# Fitting a helical minibinder to an SIS domain

A broad hydrophobic surface poses a problem of shape: nonpolar side chains must fit it closely enough to exclude water, while the polar groups at its border still need partners or solvent. The site on this SIS domain-containing protein from *Clostridioides difficile* presented such a surface, built from both helices and strands.

Target sequence: SQSDIFTDVMDTQNLINVENIDMCLNEIHNSKHIYFFGVGSSRLVCTEMSQRFSAIGVNVKYYDDSTLMYLAASNITKDDLVIAVSMSGETAQVIKACNIAKTNQVKVISLTNISVNSLSNIADIDR

Starting minibinder, 86 residues: NDDDEEEKAKLKKEELQMKLLAELEALMKLFEEILKKAEDDGDDDDEEELEEMLIAIGHKIIMLIFDYLIELLKLEMEAEKKKKDD

Structure prediction before any mutation:
């Protein structure tokens, strides 16, 4: 029925904030470099997405080593963008890298499966 | 002309959003079903297998969101290219 369909769409839309998607698109479009931060099980997502973004001409960097990730975070600028991927939003290495990046006034987009978490409190845009 | 192209891009964006919402709804439903099985199941062997399934579904959800962002970026890049050619 229409009522059941409308309820399902509204529940899904609560998980995906349309305004956040548009803000993410704008930040990706306007950034010089996009840096993916992700370790452990999120490494596969970061690797695959960096390849797909690169294929369409987006300037993407991903370092699957935490030391290199911290160095990158220390050297990025406000013209860059961080996309942090953490299933829990509590991955210590990712949170540390994002905190370092924030000192350089870079914008951070976080992608987690849990809406309230440590990473989402740091991010400028959260899923 | 320009109005037609802007309307076509808007319609395509809405189409992609509806597709994303439908696919995401299916994955979120599956995630919830597996989570309930993990809570009800007392067997440690099943619990590890269910946890791996939850991680895989979570990655699929994130990948779906990223793919949607990529398709939107493609639409913007195509629109900008047409503006320059005009």
């Amino acid at each position: 029925s229409q009522s059941d369909i409308f309820t399902d769409v509204m529940d899904t839309q609560n998980l995906i904030n349309v305004e956040n998607i548009d803000m993410c698109l704008n930040e990706i479009h306007n950034s010089k470099h996009i840096y993916f931060f992700g370790v452990g099980s999120s490494r596969l997502v970061c690797t695959e997405m960096s390849q797909r973004f690169s294929a369409i001409g987006v300037n993407v960097k991903y370092y699957d080593d935490s030391t290199l990730m911290y160095l990158a975070a220390s050297n990025i600028t406000k013209d860059d963008l961080v996309i942090a991927v953490s299933m829990s939003g509590e991955t210590a290495q990712v949170i540390k890298a994002c905190n370092i990046a924030k000192t350089n006034q870079v914008k951070v987009i976080s992608l987690t499966n849990i809406s309230v978490n440590s990473l989402s409190n740091i991010a400028d845009i959260d899923r | 002309n320009d109005d037609d192209e802007e309307e076509k891009a808007k319609l395509k964006k809405e189409e992609l959003q509806m597709k994303l919402l439908a696919e995401l709804e299916a994955l979120m439903k599956l995630f919830e079903e597996i989570l309930k099985k993990a809570e009800d199941d007392g067997d440690d062997d099943d619990e590890e297998e269910l946890e791996e399934m939850l991680i895989a579904i979570g990655h699929k959800i994130i990948m779906l969101i990223f793919d949607y962002l990529i398709e939107l970026l493609k639409l913007e890049m195509e629109a900008e290219k047409k503006k320059k050619d005009d």

The binder's helix 2 made most of the starting contacts, placing F66 among nonpolar target side chains and pairing D67 with target R52. Helix 1 lay against the region around target I16. Each mutant was made from the best design so far, called the current lead, and compared with it. All structures described here, and all gains, losses and neutral effects, were computed rather than measured.

## The flanks of the interface

E25A+L73N probably bound more loosely than the starting design, according to the prediction. Binder E25, in helix 1, had no steady target contact, whereas L73, in helix 2, had rested against target L25, I28, F53 and I56. The mutant could not be placed reliably on the target, so there were no new contacts to examine, and neither substitution could be blamed alone. The starting design remained the current lead.

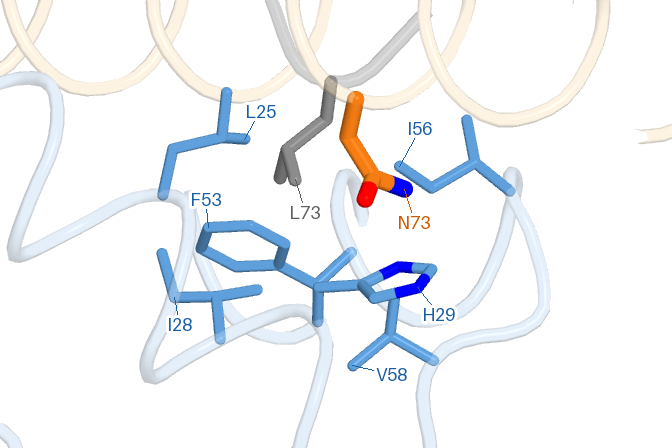
L73N, with the old side chain in gray, the new one in orange, and target L25, I28, H29, F53, I56 and V58 in blue. The close-ups each come from a single predicted structure, whose polar contacts are dashed; the text follows the consensus of the predictions, so the two can differ.

L20W in the binder was expected to raise affinity for the target. Leucine at this helix 1 position had touched only target I16, while tryptophan reached both I16 and I21. Its broad indole ring plausibly covered more of this nonpolar patch. Binder L69 also exchanged target I21 for C24, and the mutant became the current lead.

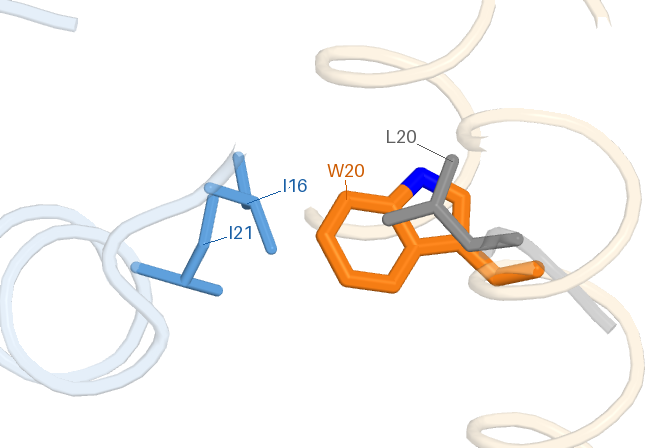
L20W beside target I16 and I21.

The substitution L35Q outperformed the current lead in predicted binding and was carried forward. Neither leucine nor glutamine at this helix 1 position made a steady target contact. Elsewhere, binder L69 regained target I21, and binder I65 lost target R127. Glutamine generally suits a solvent-exposed position better than leucine, but the contacts did not explain the gain.

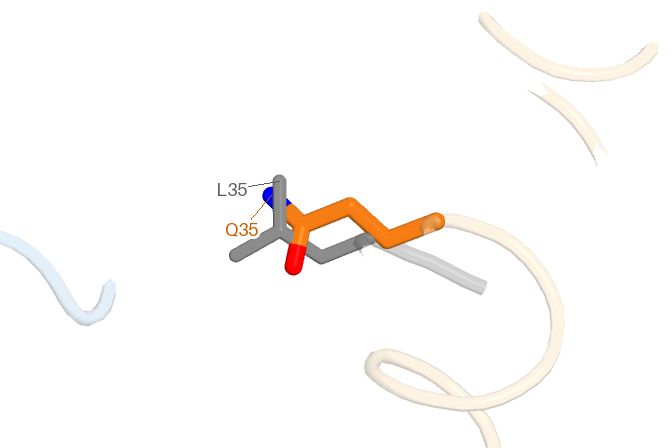
L35Q, with no target residue close enough to be drawn.

The L24I+I62V mutant was modelled as a stronger binder than the current lead and replaced it. In helix 1, I24 met target I16, where the lead's leucine had no steady contact. In helix 2, the smaller V62 kept target L111 but gave up V85. Binder M28 gained target I16 and S118, although binder E25 came near the like-charged target D126. The two β-branched residues may have let the helices settle more snugly, but their contributions were not separated.

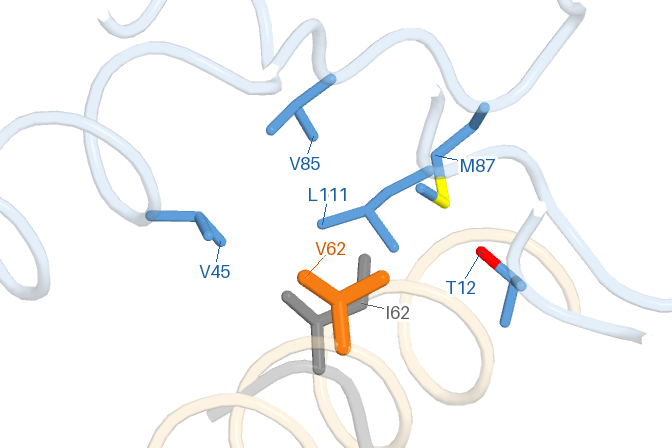
I62V among target T12, V45, V85, M87 and L111.

## Nonpolar contacts along both helices

For this binder, I70W was predicted to be roughly neutral. Isoleucine in helix 2 had lain against target R52, F53 and I56. Tryptophan kept all three and added a hydrogen bond to the R52 backbone, which its ring NH makes possible. Helix 2 gained other contacts, but binder M28 lost target S118 and L119, so the changes may have cancelled. The current lead stayed as it was.

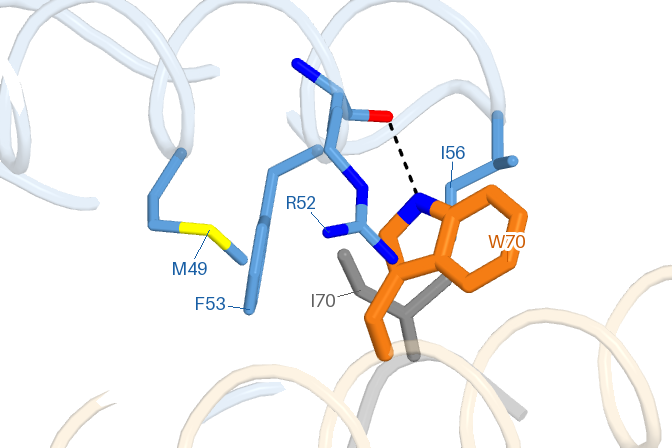
I70W with target M49, R52, F53 and I56.

L21M was flagged as a probably looser binder than the current lead in the computed comparison. Leucine in helix 1 had touched target V18, whereas methionine met I16, and binder M28 lost target I114 and S118. The flexible, unbranched chain may have braced helix 1 less well. Leucine was retained.

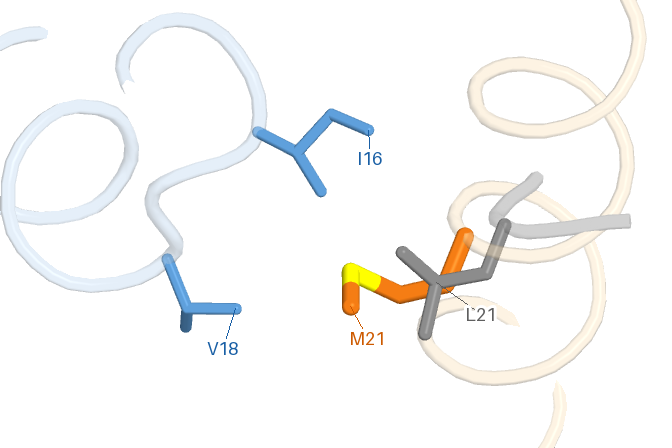
L21M near target I16 and V18.

M28F+I61S+Y68W was expected to lower affinity for the target. Binder M28 had contacted target I16, I114, S118, L119 and I122, but phenylalanine met F6 and M10 instead. In helix 2, position 61 moved from target I114 to F6, while W68 kept the tyrosine's contact with target I21. The whole binder shifted, and its W20 lost both partners. Redistributing side-chain bulk may have spoiled the fit, though no single substitution could be held responsible. None was kept.

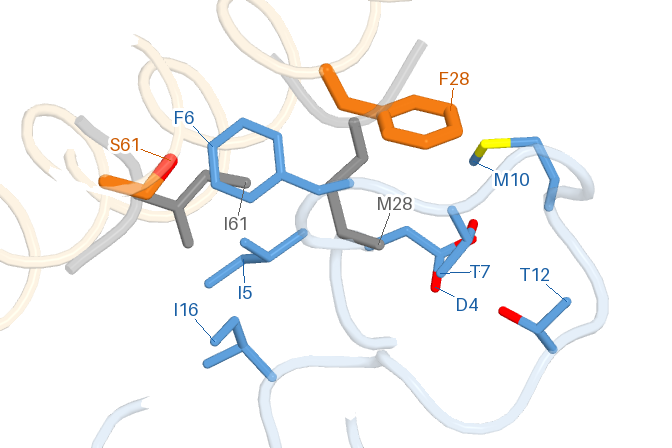
M28F+I61S with target residues including F6, M10, T12 and I16.

## The polar contacts of helix 2

The pair H59N+D67N underperformed the current lead in predicted binding and was set aside. Binder H59 had touched target S41, S42, V45 and M87 and formed a hydrogen bond to S42, but the shorter asparagine kept only M87. At binder position 67, the salt bridge with target R52 became a hydrogen bond from a neutral amide. Lost packing, lost charge pairing or both could have accounted for the decline.

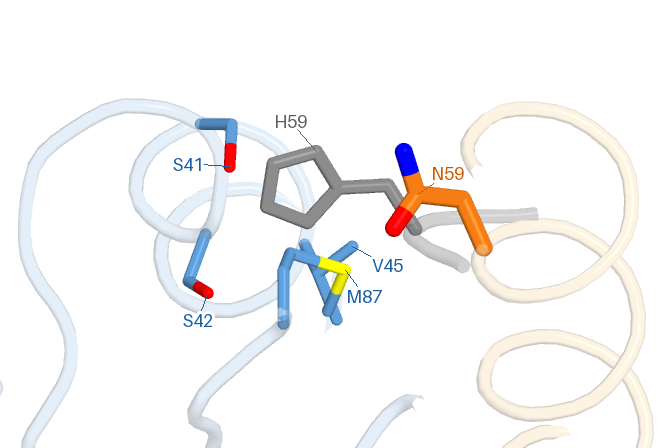
H59N beside target S41, S42, V45 and M87.

The D67E mutant was computed to bind about as well as the current lead. Glutamate preserved the aspartate's salt bridge with target R52, and binder F66 picked up target V45 and V85. The flexible arginine could apparently accommodate a carboxylate on a chain one methylene longer. With no clear gain, aspartate stayed.

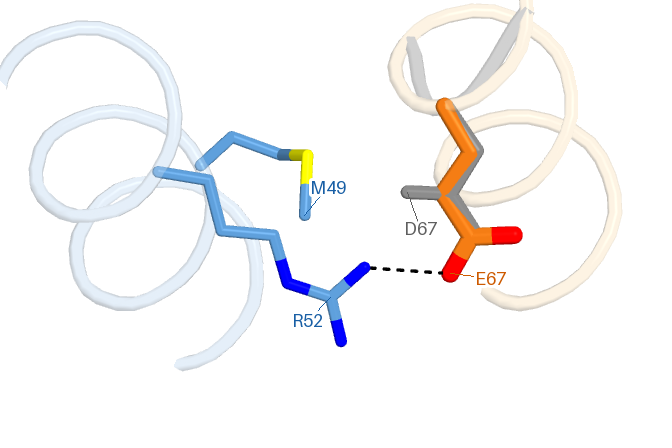
D67E with target M49 and R52.

## The central pocket and its surroundings

For this binder, F66W was predicted to hinder binding severely. Phenylalanine in helix 2 had occupied a pocket formed by target F36, M49, F53, I83 and L111. With tryptophan, no dependable binding arrangement emerged. The larger ring was probably too bulky for this enclosed space, and the substitution was rejected.

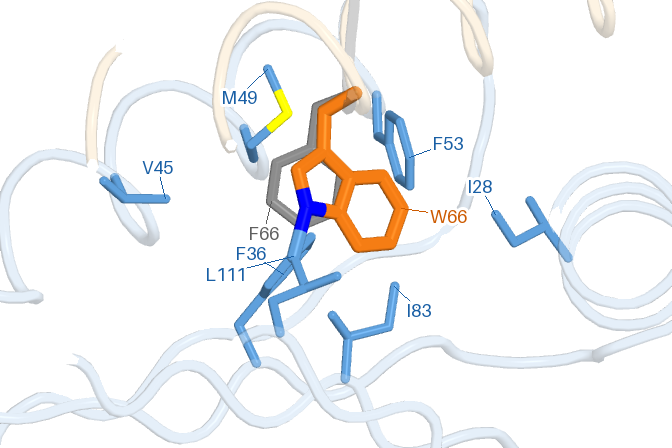
F66W among target residues including F36, M49, F53, I83 and L111.

F66H+L73E+E76N was flagged by the prediction as probably binding far more loosely than the current lead. Binder F66 had filled the pocket, L73 had covered target L25, I28, F53 and I56, and E76 had leaned on target L25. The mutant's position on the target was too uncertain to assign contacts. Burying a polar histidine in a nonpolar pocket was a plausible cost, but it was not tested alone. All three substitutions were discarded.

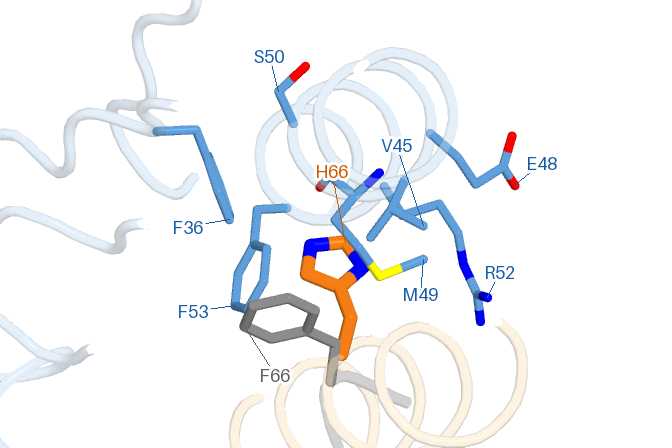
F66H, laid onto the earlier design's pose, with target residues including F36, V45, M49 and F53.

W20F was expected to leave affinity essentially intact. Tryptophan in helix 1 had spanned target I16 and I21, whereas phenylalanine touched only I21. Both aromatic residues reached I21 and the original leucine had not, which suggested that this was the more useful contact. The current lead kept W20.

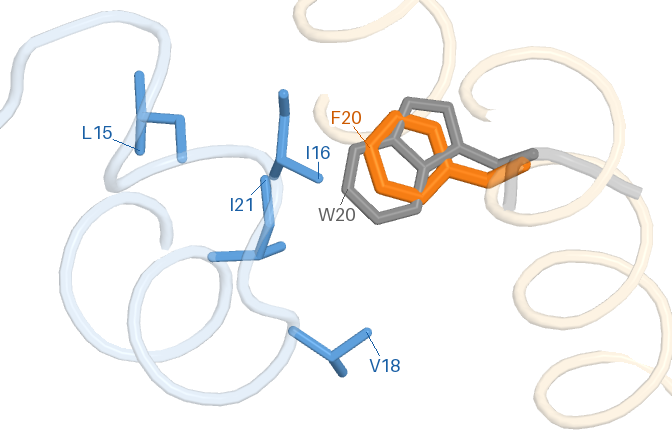
W20F near target L15, I16, V18 and I21.

The set F66L+I70W+M77L outperformed the current lead in modelled binding and took its place. Binder L66 kept the pocket contacts except target F53. W70 retained target R52, F53 and I56, added M49 and donated a hydrogen bond to the R52 backbone. L77 settled against target I56, where methionine had only grazed I56 and V58, and binder L73 and E76 both gained target H29. Since I70W alone had been neutral, the gain appeared to require at least one of its companions. Perhaps the smaller leucine at 66 made room for the indole one helical turn away.

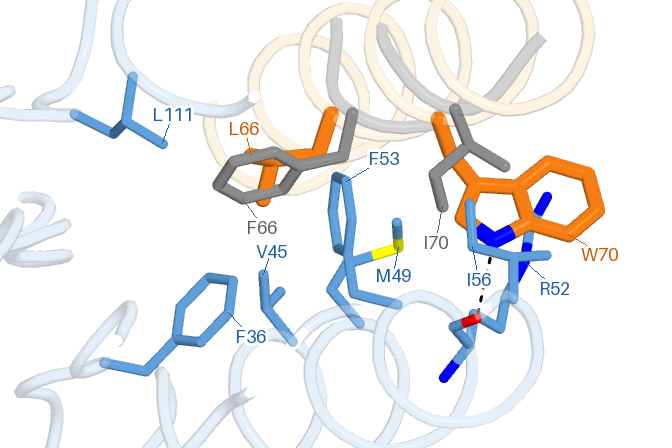
F66L+I70W with target residues including F36, M49, R52, F53 and I56.

## The outer turns of helix 2

The I55V+L69R+L72M mutant was predicted to be a far weaker binder than the current lead. Binder I55 had touched target M87, L72 had touched target L25, and L69 had nestled among target I21, C24, L25 and I28. No credible complex was obtained for the mutant. Forcing a charged arginine into that nonpolar cluster seemed the likeliest cause, although the other substitutions could have contributed. The set was dropped.

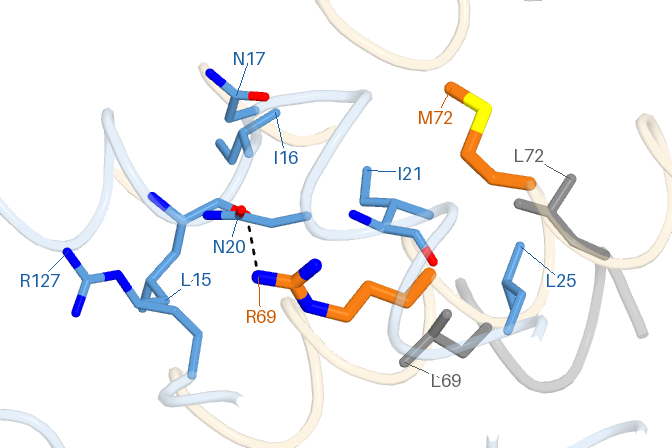
L69R+L72M with target residues including L15, I16, I21 and L25.

For this binder, I55L was computed to make little difference to binding. Leucine touched target M87 just as isoleucine had, and binder H59 gained a hydrogen bond to the backbone of target S41. This peripheral contact seemed indifferent to where the side chain branched. Isoleucine was retained.

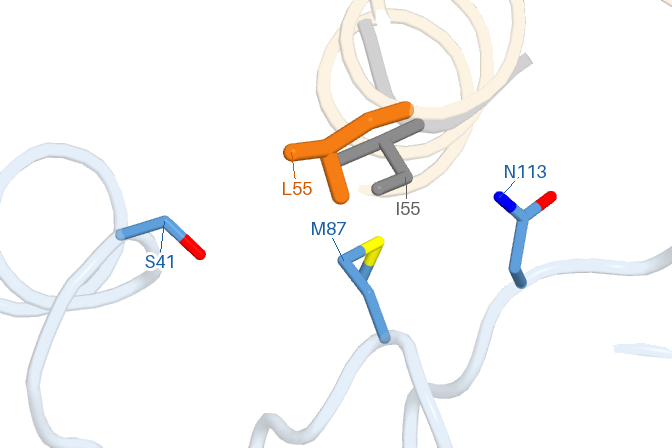
I55L beside target S41, M87 and N113.

H59N+L73E probably loosened binding relative to the current lead, as modelled, and was not adopted. Binder N59 kept target V45 and formed a hydrogen bond to the S41 backbone, but lost the histidine's contacts with S42 and M87. Binder E73 gave up target L25 and F53, touched I28, H29 and I56, and formed a hydrogen bond to H29. Helix 1 also lost contacts with target V18, I21 and S115. This mutant alone could not show which substitution was costly.

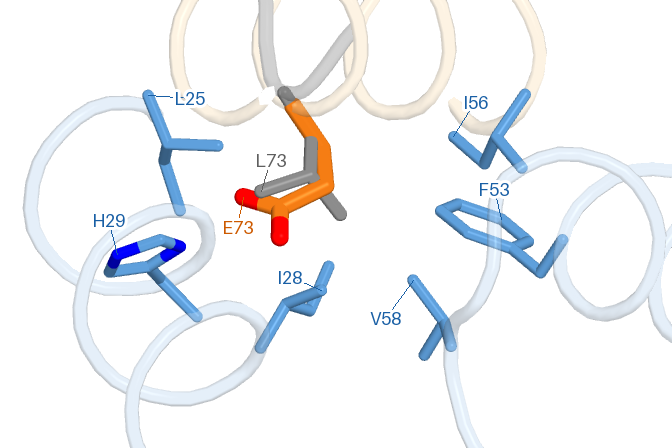
L73E among target L25, I28, H29, F53, I56 and V58.

L73E by itself was expected to leave affinity about the same, and the current lead was unchanged. Glutamate again traded the leucine's contacts with target L25 and F53 for I28 and a hydrogen bond to H29, which may have compensated for the lost packing. The comparison pointed to H59N, alone or in combination, as the liability in the preceding mutant.

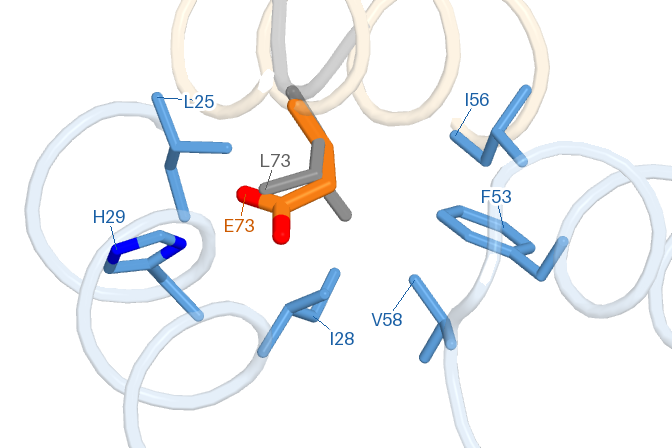
L73E as a single substitution, with target L25, I28, H29, F53, I56 and V58.

## The interface as a whole

The best design overall carried L20W+L24I+L35Q+I62V+F66L+I70W+M77L and was predicted to bind far better than the starting design.

Final sequence: NDDDEEEKAKLKKEELQMKWLAEIEALMKLFEEIQKKAEDDGDDDDEEELEEMLIAIGHKIVMLILDYLWELLKLELEAEKKKKDD

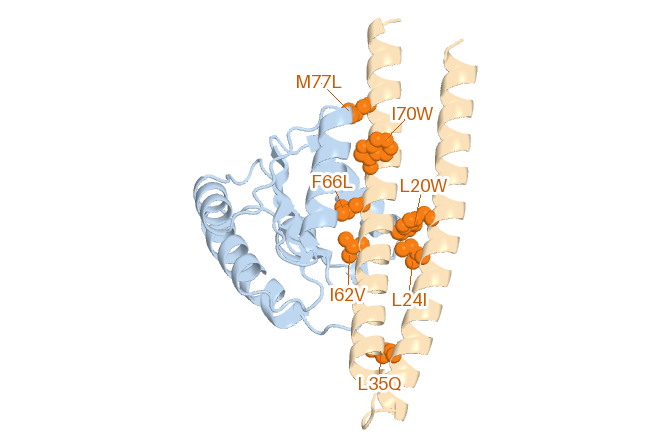
The final complex, with the target in pale blue, the binder in pale orange and the side chains that differ from the start as orange spheres.

The predictions favored a nonpolar face on binder helix 2, with L66 in the central pocket, L69 against target I21, C24, L25 and I28, and W70 and L77 over target I56. Position 66 accepted phenylalanine, or leucine alongside W70 and L77. On helix 1, they favored an aromatic residue at 20 reaching target I21, leucine at 21 and glutamine at the noncontacting position 35, with I24 and M28 covering target I16.

At the polar border, the favored binder residues were histidine at 59, beside target S42, and either acidic residue at 67, opposite target R52. Binder position 73 accepted leucine, or glutamate paired with target H29. The clearest choices to avoid were tryptophan at 66 and, less severely, methionine at 21. Evidence from combined substitutions also argued against asparagine at 59 or 73, histidine at 66, arginine at 69, and adding bulk at 28 and 68 while removing it at 61.